Design review of a nanobody against nucleoid-associated protein DD979_10360

The target was the bacterial nucleoid-associated protein DD979_10360, or possibly one domain of it: MKGGLGNMMKQAQKMQQEMQKVQEDIARMEVTGESGGGLVKVVMNGQHELRRVEIDDSLMGDDKDMLEDLVAAAVNDAAHRVDKESKERMAGVTAGLNLPGGLKMPF

The starting binder was a nanobody of 116 residues: QLQLVESGGGLVQAGGSMRLSCAASGTFDIAVMGWHRQAPGKQRELVAKILRKIIQYDDSVKGRFTISRDNTKNTVYLQMNSLKVEDTAVYYCAAELSSNLSYYYWGQGTQVTVSS

A model of the two together, with the target as the first chain:
């Protein structure tokens, strides 16, 4: 009895420490979102902050509406990629730690 | 949903020419049309694309390949001249709808083989 409960508490504490590390790694990771077949590329980190916007020189003409649509699409693409990668990395941590009763962390 | 059908591939001798066509289904408003290719053991790479008046080519095909588009038929063409053995690949038509500028639709691919 004594070893079972104490062992579960140690495993839960280790899981929280590992989840915090993954969340910090997620915050620093970067993804690239694209639109127009690569005419606009943006780099976004795991906190959804844009780090860089690259716009192909061919878009610097007179079609402002197309440029605006492509920038918005590239940002949304990057945001979706951040969300997908964050979910995958967090799922890997919870799958590697066997919580009692199949509990999942609410992160 | 949007379907892309390529045609025009086949076998051709080095130095020869070939024209690929790709027809898009329906009446969708298509912003980008283009061609990519994948040689055995390599990643799929851009060959050419067209968005309104914007045309881009991969450096390896500039001066030899010409992309054009018939907006009334939602059809894109790739005229390939001065073909080299290195141009051997499966050529895929690609498109992006104006309603989703980050989602690529792909054709089934057509084989182009350039013999020496």
């Amino acid at each position: 009895m004594k070893g079972g409960l104490g062992n579960m508490m140690k495993q839960a504490q280790k899981m929280q420490q590992e989840m915090q590390k993954v969340q910090e790694d997620i915050a620093r990771m970067e993804v690239t979102g694209e639109s127009g077949g690569g005419l606009v590329k943006v780099v976004m980190n795991g906190q959804h902050e844009l780090r860089r916007v690259e716009i192909d020189d061919s878009l610097m003409g007179d079609d402002k509406d197309m440029l605006e649509d492509l920038v918005a699409a590239a940002v949304n693409d990057a945001a979706h990629r951040v969300d997908k990668e964050s979910k995958e990395r967090m799922a890997g941590v919870t799958a590697g730690l066997n919580l009692p009763g199949g509990l999942k962390m609410p992160f | 949903q949007l379907q892309l059908v390529e045609s025009g591939g086949g076998l051709v001798q080095a130095g020869g020419s070939m024209r690929l066509s790709c027809a898009a289904s329906g009446t969708f408003d298509i912003a980008v049309m283009g061609w990519h290719r994948q040689a055995p053991g390599k990643q799929r790479e851009l060959v050419a694309k067209i968005l309104r008046k914007i045309i881009q080519y991969d450096d390896s095909v500039k001066g030899r390949f010409t992309i054009s588009r018939d907006n009334t038929k939602n059809t894109v063409y790739l005229q390939m001249n001065s073909l080299k053995v290195e141009d051997t690949a499966v050529y895929y038509c690609a498109a992006e709808l104006s309603s989703n500028l980050s989602y690529y639709y792909w054709g089934q691919g057509t084989q182009v083989t350039v013999s020496s």

The site centred on the target's G36 and G37, loop glycines whose lack of side chains leaves the backbone accessible. Around them lay target strand residues E34, S35 and L39, and a largely helical surface mixing hydrophobic L59, M66 and L70 with acidic D56, D63, D69 and D77. The nanobody approached mainly through its CDR2 and CDR3 loops. Numbering is sequential along each chain and follows no antibody scheme.

All structures and outcomes here were computed, and none was measured in an assay. Each step made one change to the template, meaning the best design up to that point.

The first step, I54->T in CDR2, was predicted to diminish binding. The isoleucine had rested against target S58 and L59, whereas the threonine variant could not be placed reliably. Threonine keeps the branched shape but is smaller and more polar, so it probably made a poorer partner for the leucine. The starting design remained the template.

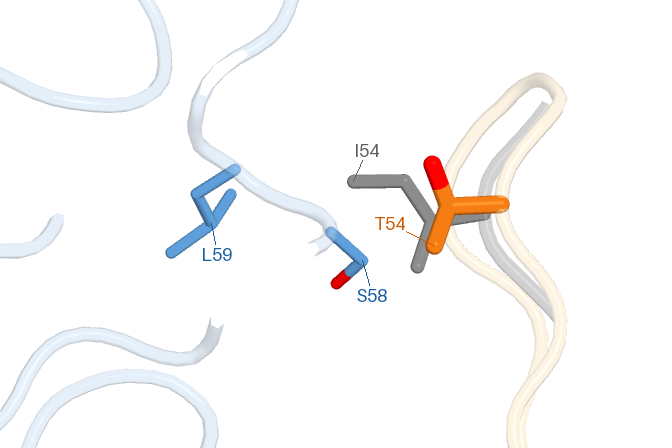
I54->T is shown with the variant laid onto the earlier pose, the old side chain in gray, the new one in orange and target S58 and L59 in blue. In every panel, a dashed line is a polar contact in that particular model; some don't hold up in repeat predictions, and the text doesn't count them.

With Q56->Y in CDR2, computed binding went up sharply. Glutamine had hydrogen-bonded to target D56, while tyrosine lay against target L39, D56 and S58. Binder L46 and L51 also gained contact with target L39, and binder K49 with target G36. In exchange, K49 lost its hydrogen bond to the target's G37 backbone, binder R52 its salt bridge to target D63, and binder I54 its contact with target S58. The ring may have completed a hydrophobic cluster around L39 that outweighed those losses. This variant became the template.

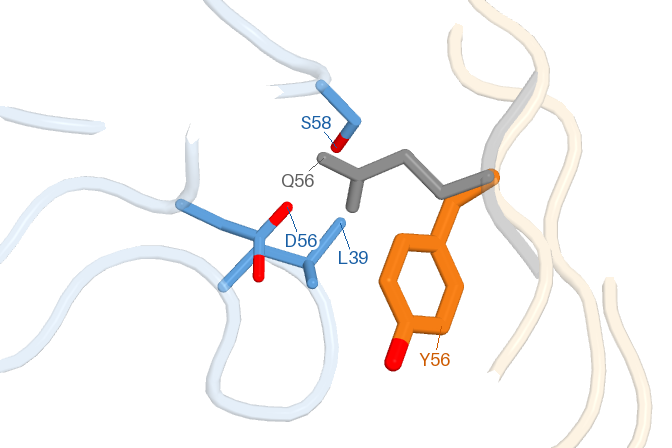
Q56->Y is shown beside target L39, D56 and S58, with the old binder laid onto the new pose.

R52->Y, also in CDR2, was predicted to weaken binding greatly. In the template, the arginine lay along target M66 and now formed a salt bridge with target D69. No dependable complex emerged with tyrosine. A ring can suit a methionine neighbour, but it offers an aspartate no positive charge, which may have been the problem.

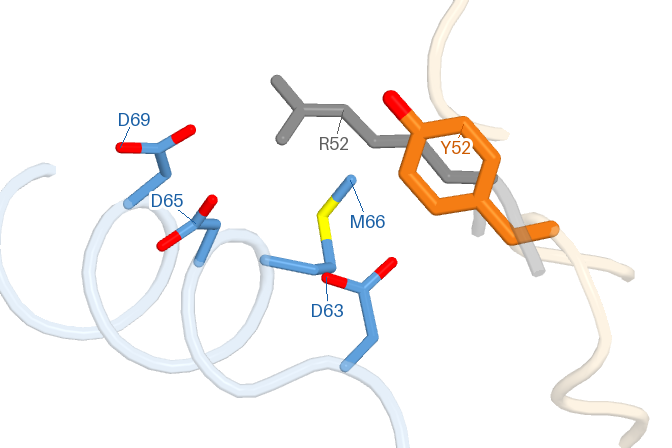
R52->Y appears with target D63, D65, M66 and D69.

In CDR3, E96->Y was predicted to be severely damaging. The glutamate had touched target G36 and hydrogen-bonded to the backbone of both G36 and G37. With tyrosine, the nanobody's position became uncertain. A carboxylate can accept hydrogen bonds from neighbouring backbone amides, an arrangement that a bulky phenol was unlikely to reproduce.

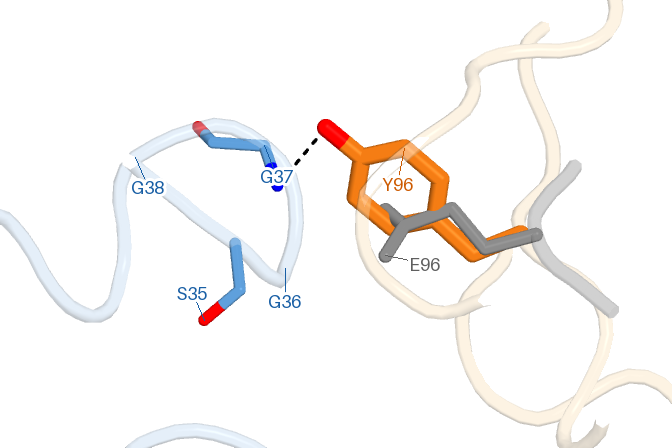
E96->Y is drawn against target S35, G36, G37 and G38.

Computed binding fell steeply with Y56->S. The tyrosine had covered target L39, D56 and S58, and the serine variant gave no trustworthy model of the complex. Serine keeps a hydroxyl but has neither the reach nor the surface of the ring, suggesting that a hydroxyl alone was not enough here.

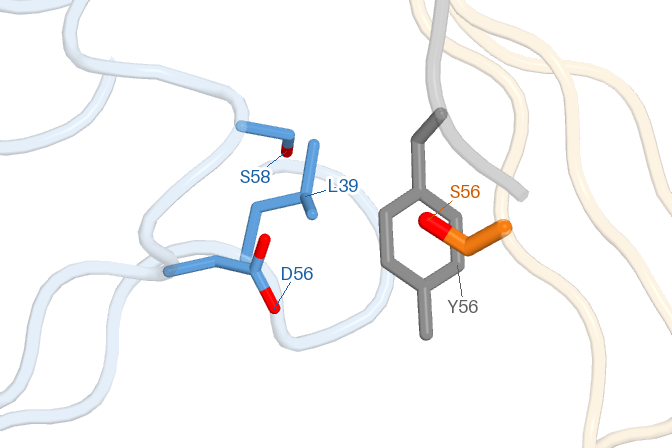
Y56->S is shown with target L39, D56 and S58.

The next step, E96->D, was predicted to diminish binding greatly. Glutamate's hydrogen bonds to the backbone of target G36 and G37 could not be assessed for aspartate, because the variant had no reliable placement. The charge was unchanged and the side chain only one methylene shorter, so the position apparently depended on how far the carboxylate reached. E96 was kept.

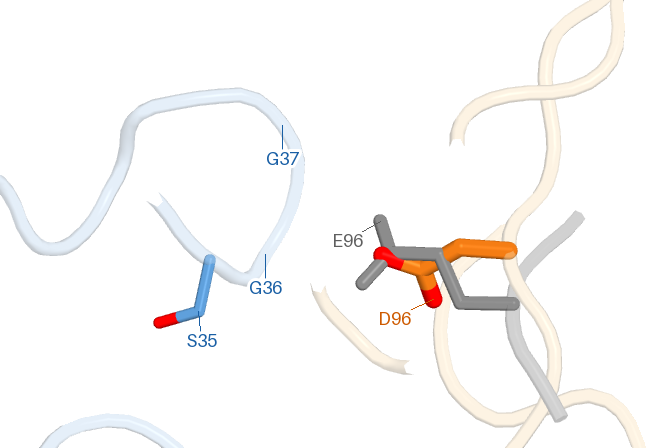
E96->D appears next to target S35, G36 and G37.

I54->Y brought a large drop in computed binding. In this template the isoleucine sat among target L59, D63 and M66, and with tyrosine the binding mode was left unresolved. The long, flat ring may have fitted poorly in a space that suited a compact aliphatic group.

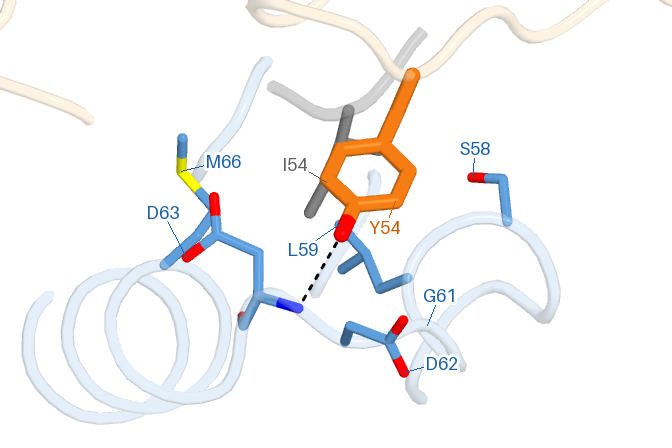
I54->Y is drawn among target S58, L59, G61, D62, D63 and M66.

Y56->N was predicted to weaken binding severely. Where tyrosine had spread across target L39, D56 and S58, asparagine yielded no credible arrangement. An amide could in principle hydrogen-bond to the aspartate, as the original glutamine had, but it would probably leave the leucine poorly covered.

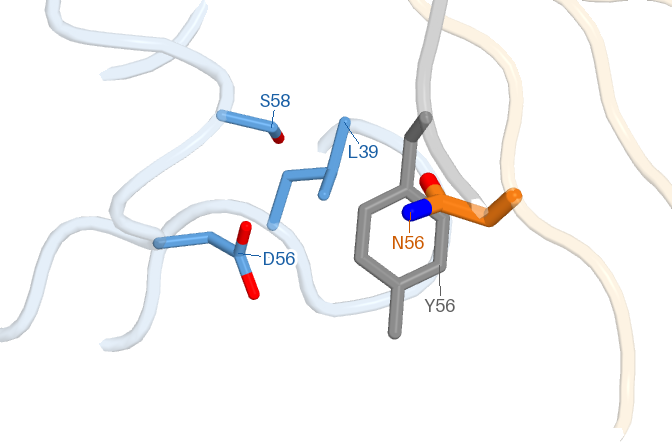
Y56->N is shown facing target L39, D56 and S58.

With I54->H, computed binding went down a long way. The isoleucine had contacted target L59, D63 and M66, and the histidine variant could not be positioned with confidence. Histidine is mostly uncharged at neutral pH, so the nearby acid may have offered little compensation. Like threonine and tyrosine, it put polar atoms and a different shape where the template had a branched hydrocarbon.

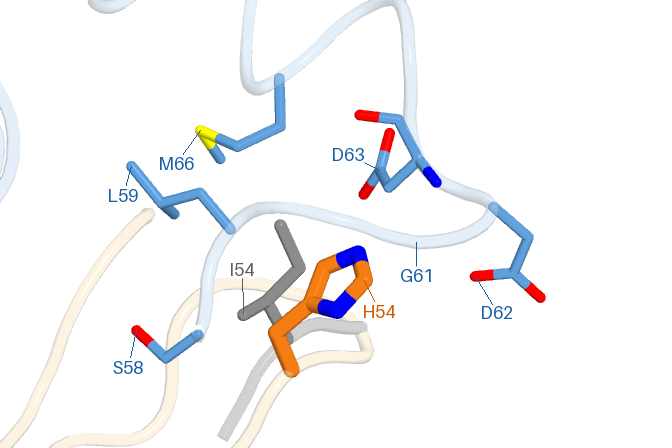
I54->H appears with target S58, L59, G61, D62, D63 and M66.

The charge reversal R52->E was predicted to be highly damaging. Arginine had paired with target D69 while touching target M66, and no convincing complex was obtained with glutamate. Since target D63 and D65 were also close, the change probably replaced attraction to an acidic patch with repulsion.

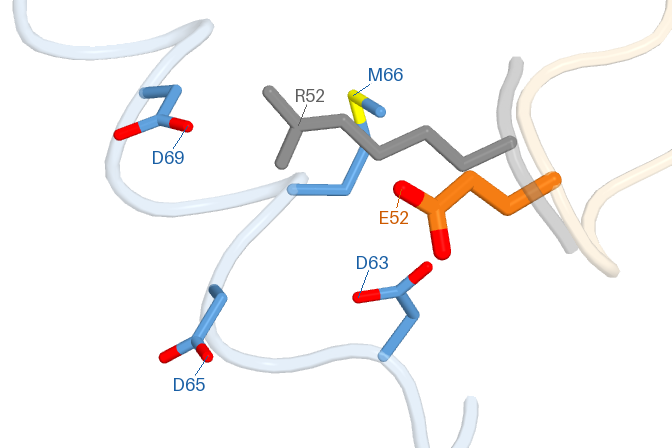
R52->E is drawn near target D63, D65, M66 and D69.

S102->G in CDR3 was predicted to diminish binding sharply. The serine had hydrogen-bonded to the backbone of target E34 and A73 and leaned on target D77. The glycine variant's placement was too uncertain to interpret. Loss of the hydroxyl, added flexibility in CDR3, or both could have been responsible.

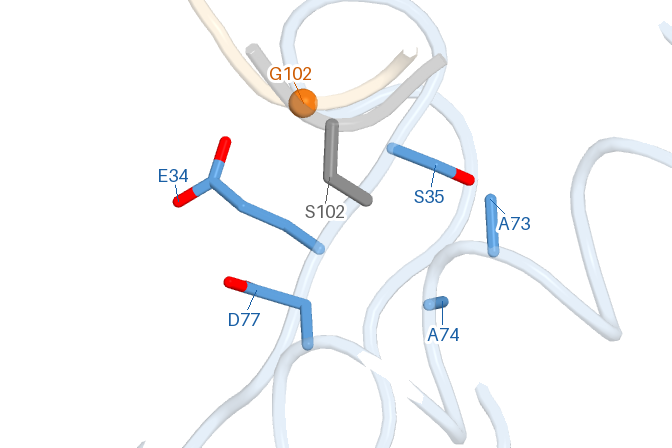
S102->G is shown with target E34, S35, A73, A74 and D77.

K49->Y in CDR2 was predicted to strengthen binding. The lysine had been resting on target G36 alone, whereas tyrosine extended over both G36 and G37. Binder L51 also picked up contact with target G36, although binder Y104 lost its hydrogen bond to the target's G37 backbone. An aromatic ring can lie close against glycine backbone, which plausibly explained the gain. The new template carried Y49 together with Y56.

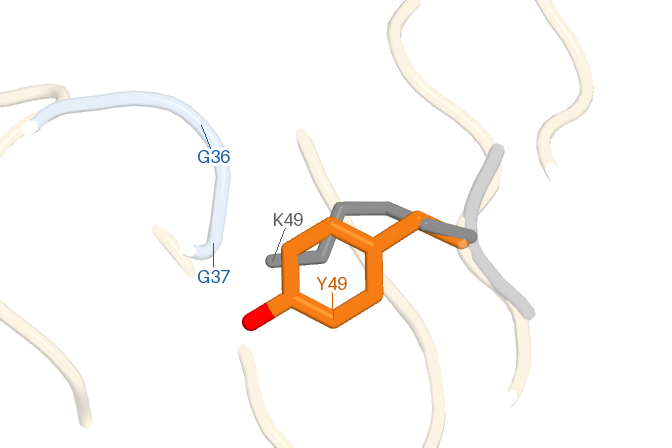
K49->Y appears beside target G36 and G37.

R52->Y was then tried on this template, and computed binding again fell steeply. The arginine had still been touching target M66 and bridging to target D69, and once more the tyrosine variant lacked a dependable structure. The added contact from binder Y49 evidently did not make the arginine dispensable.

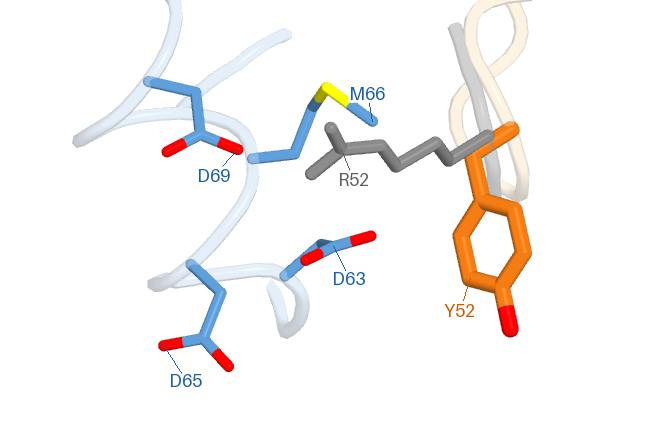
R52->Y is shown alongside target D63, D65, M66 and D69.

Y56->A was predicted to weaken binding greatly. The ring, by now in contact with target L39 and D56, gave way to a methyl group, and the complex could no longer be modelled reliably. Nonpolar alanine fared much as polar serine and asparagine had, pointing to lost size and packing surface as the common cause.

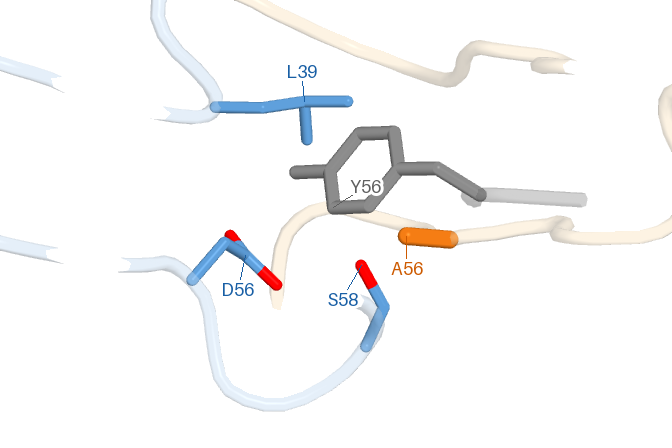
Y56->A is drawn with target L39, D56 and S58.

A large fall in computed binding followed R52->F. Arginine had provided contact with target M66 and a salt bridge to target D69, while phenylalanine left the nanobody's orientation in doubt. The result suggested that tyrosine's hydroxyl had not been the main difficulty earlier. Every replacement tried here had removed the positive charge and its long, flexible support.

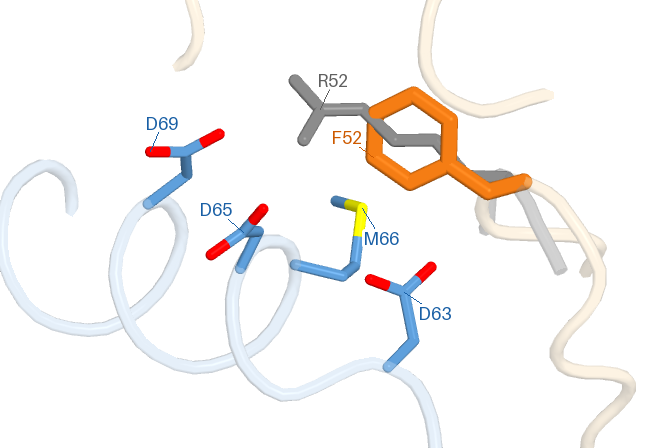
R52->F is shown near target D63, D65, M66 and D69, with the variant laid onto the earlier pose.

L51->I in CDR2 was predicted to diminish binding. Leucine had reached target G36, L39, M66 and L70, but isoleucine kept only G36 and M66. Nearby, binder R52 switched its salt bridge from target D69 to D63, and binder I54 lost touch with target D63 and M66. Moving the branch closer to the backbone seemingly drew the side chain away from the target's leucines and disturbed the rest of the loop. The template kept L51.

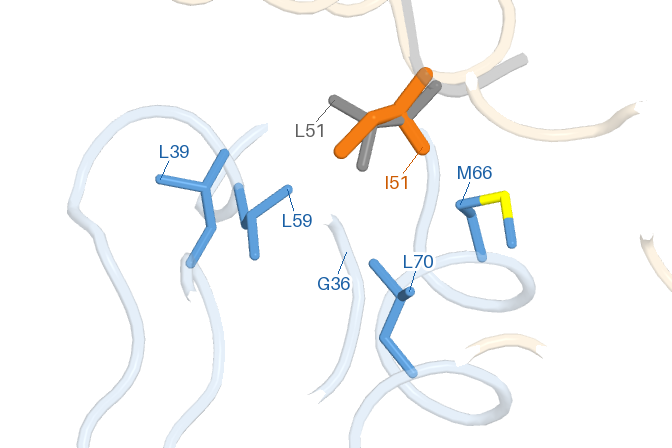
L51->I appears among target G36, L39, L59, M66 and L70.

In CDR1, V32->Y was predicted to be severely damaging. The valine had only grazed target M66, yet the tyrosine variant could not be placed with any certainty. Losing so slight a contact did not explain the result, though the larger ring may have crowded the target or the neighbouring binder loops.

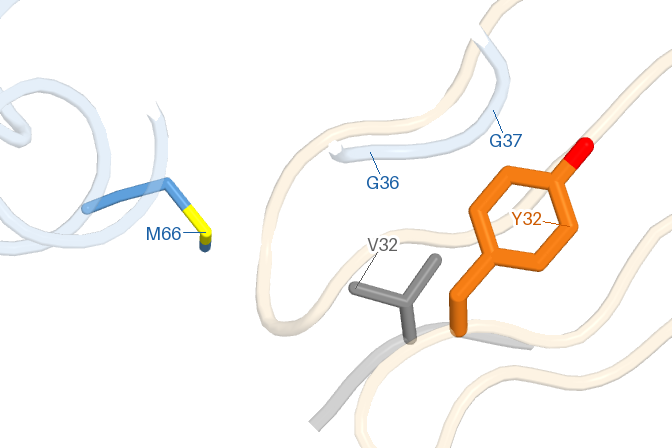
V32->Y is drawn beside target G36, G37 and M66.

Y104->T in CDR3 was predicted to boost binding. The tyrosine had lain against target G37 and hydrogen-bonded to the backbone of target G38. Threonine made no consistent contact with the target, and binder L51 lost its contact with target G36. The contacts therefore did not account for the gain, and an effect on the shape of CDR3 was only a possibility. The change was carried forward.

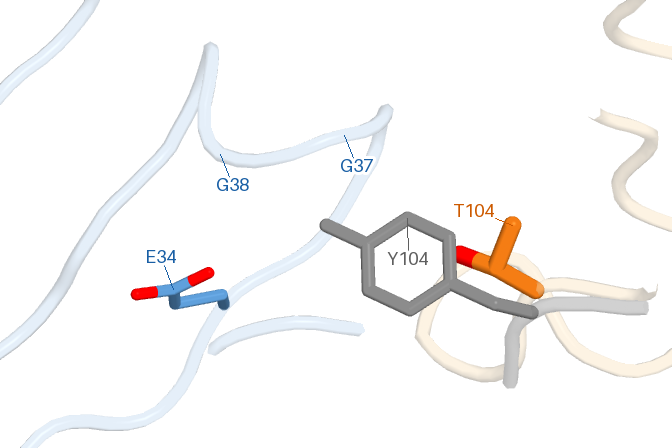
Y104->T is shown with target E34, G37 and G38.

The best design overall combined Q56->Y, K49->Y and Y104->T: QLQLVESGGGLVQAGGSMRLSCAASGTFDIAVMGWHRQAPGKQRELVAYILRKIIYYDDSVKGRFTISRDNTKNTVYLQMNSLKVEDTAVYYCAAELSSNLSYTYWGQGTQVTVSS

Its predicted binding was far stronger than that of the starting nanobody, and its interface was modelled with confidence.

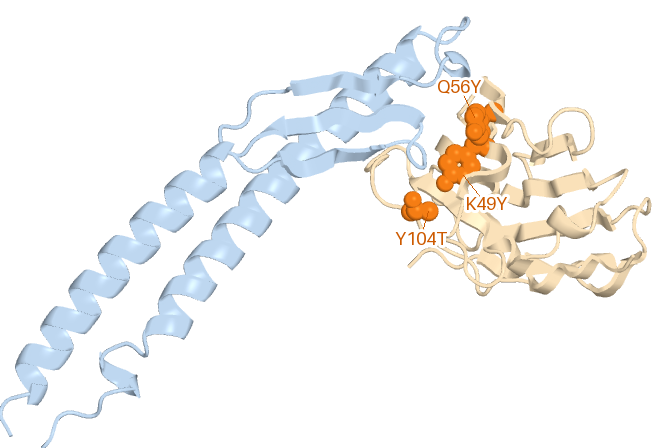
The whole final complex is shown with the target in pale blue, the binder in pale orange and the side chains that differ from the start as orange spheres.

Taken together, the predictions favored a binder that covered the target's glycine loop and the hydrophobic surface beside it. In CDR2, that meant tyrosine at 49 over target G36 and G37, and tyrosine at 56 against target L39 and D56. Leucine at 51 reached target L39, M66 and L70, isoleucine at 54 fitted among target L59, D63 and M66, and arginine at 52 supplied a positive charge for target D69.

In CDR3, the predictions favored glutamate at 96, long enough to hydrogen-bond to the glycine backbone, and serine over glycine at 102, although that serine retained only its contact with target D77 in the final model. Threonine was preferred to tyrosine at 104 without needing a steady contact. Binder L101 made a backbone hydrogen bond to target G36 and touched target M66, D69 and L70, while binder L46 met target L39 and binder K53 met target D63. Those positions were never varied, so their preferences remained unknown.

The changes to avoid, on the computed evidence, were small side chains at 56, aromatic or acidic ones at 52, polar or ring-bearing ones at 54, and tyrosine at 32 or 96. Even the conservative L51->I and E96->D were predicted to weaken binding, suggesting that this site was sensitive to a side chain's shape and reach as well as its chemical class.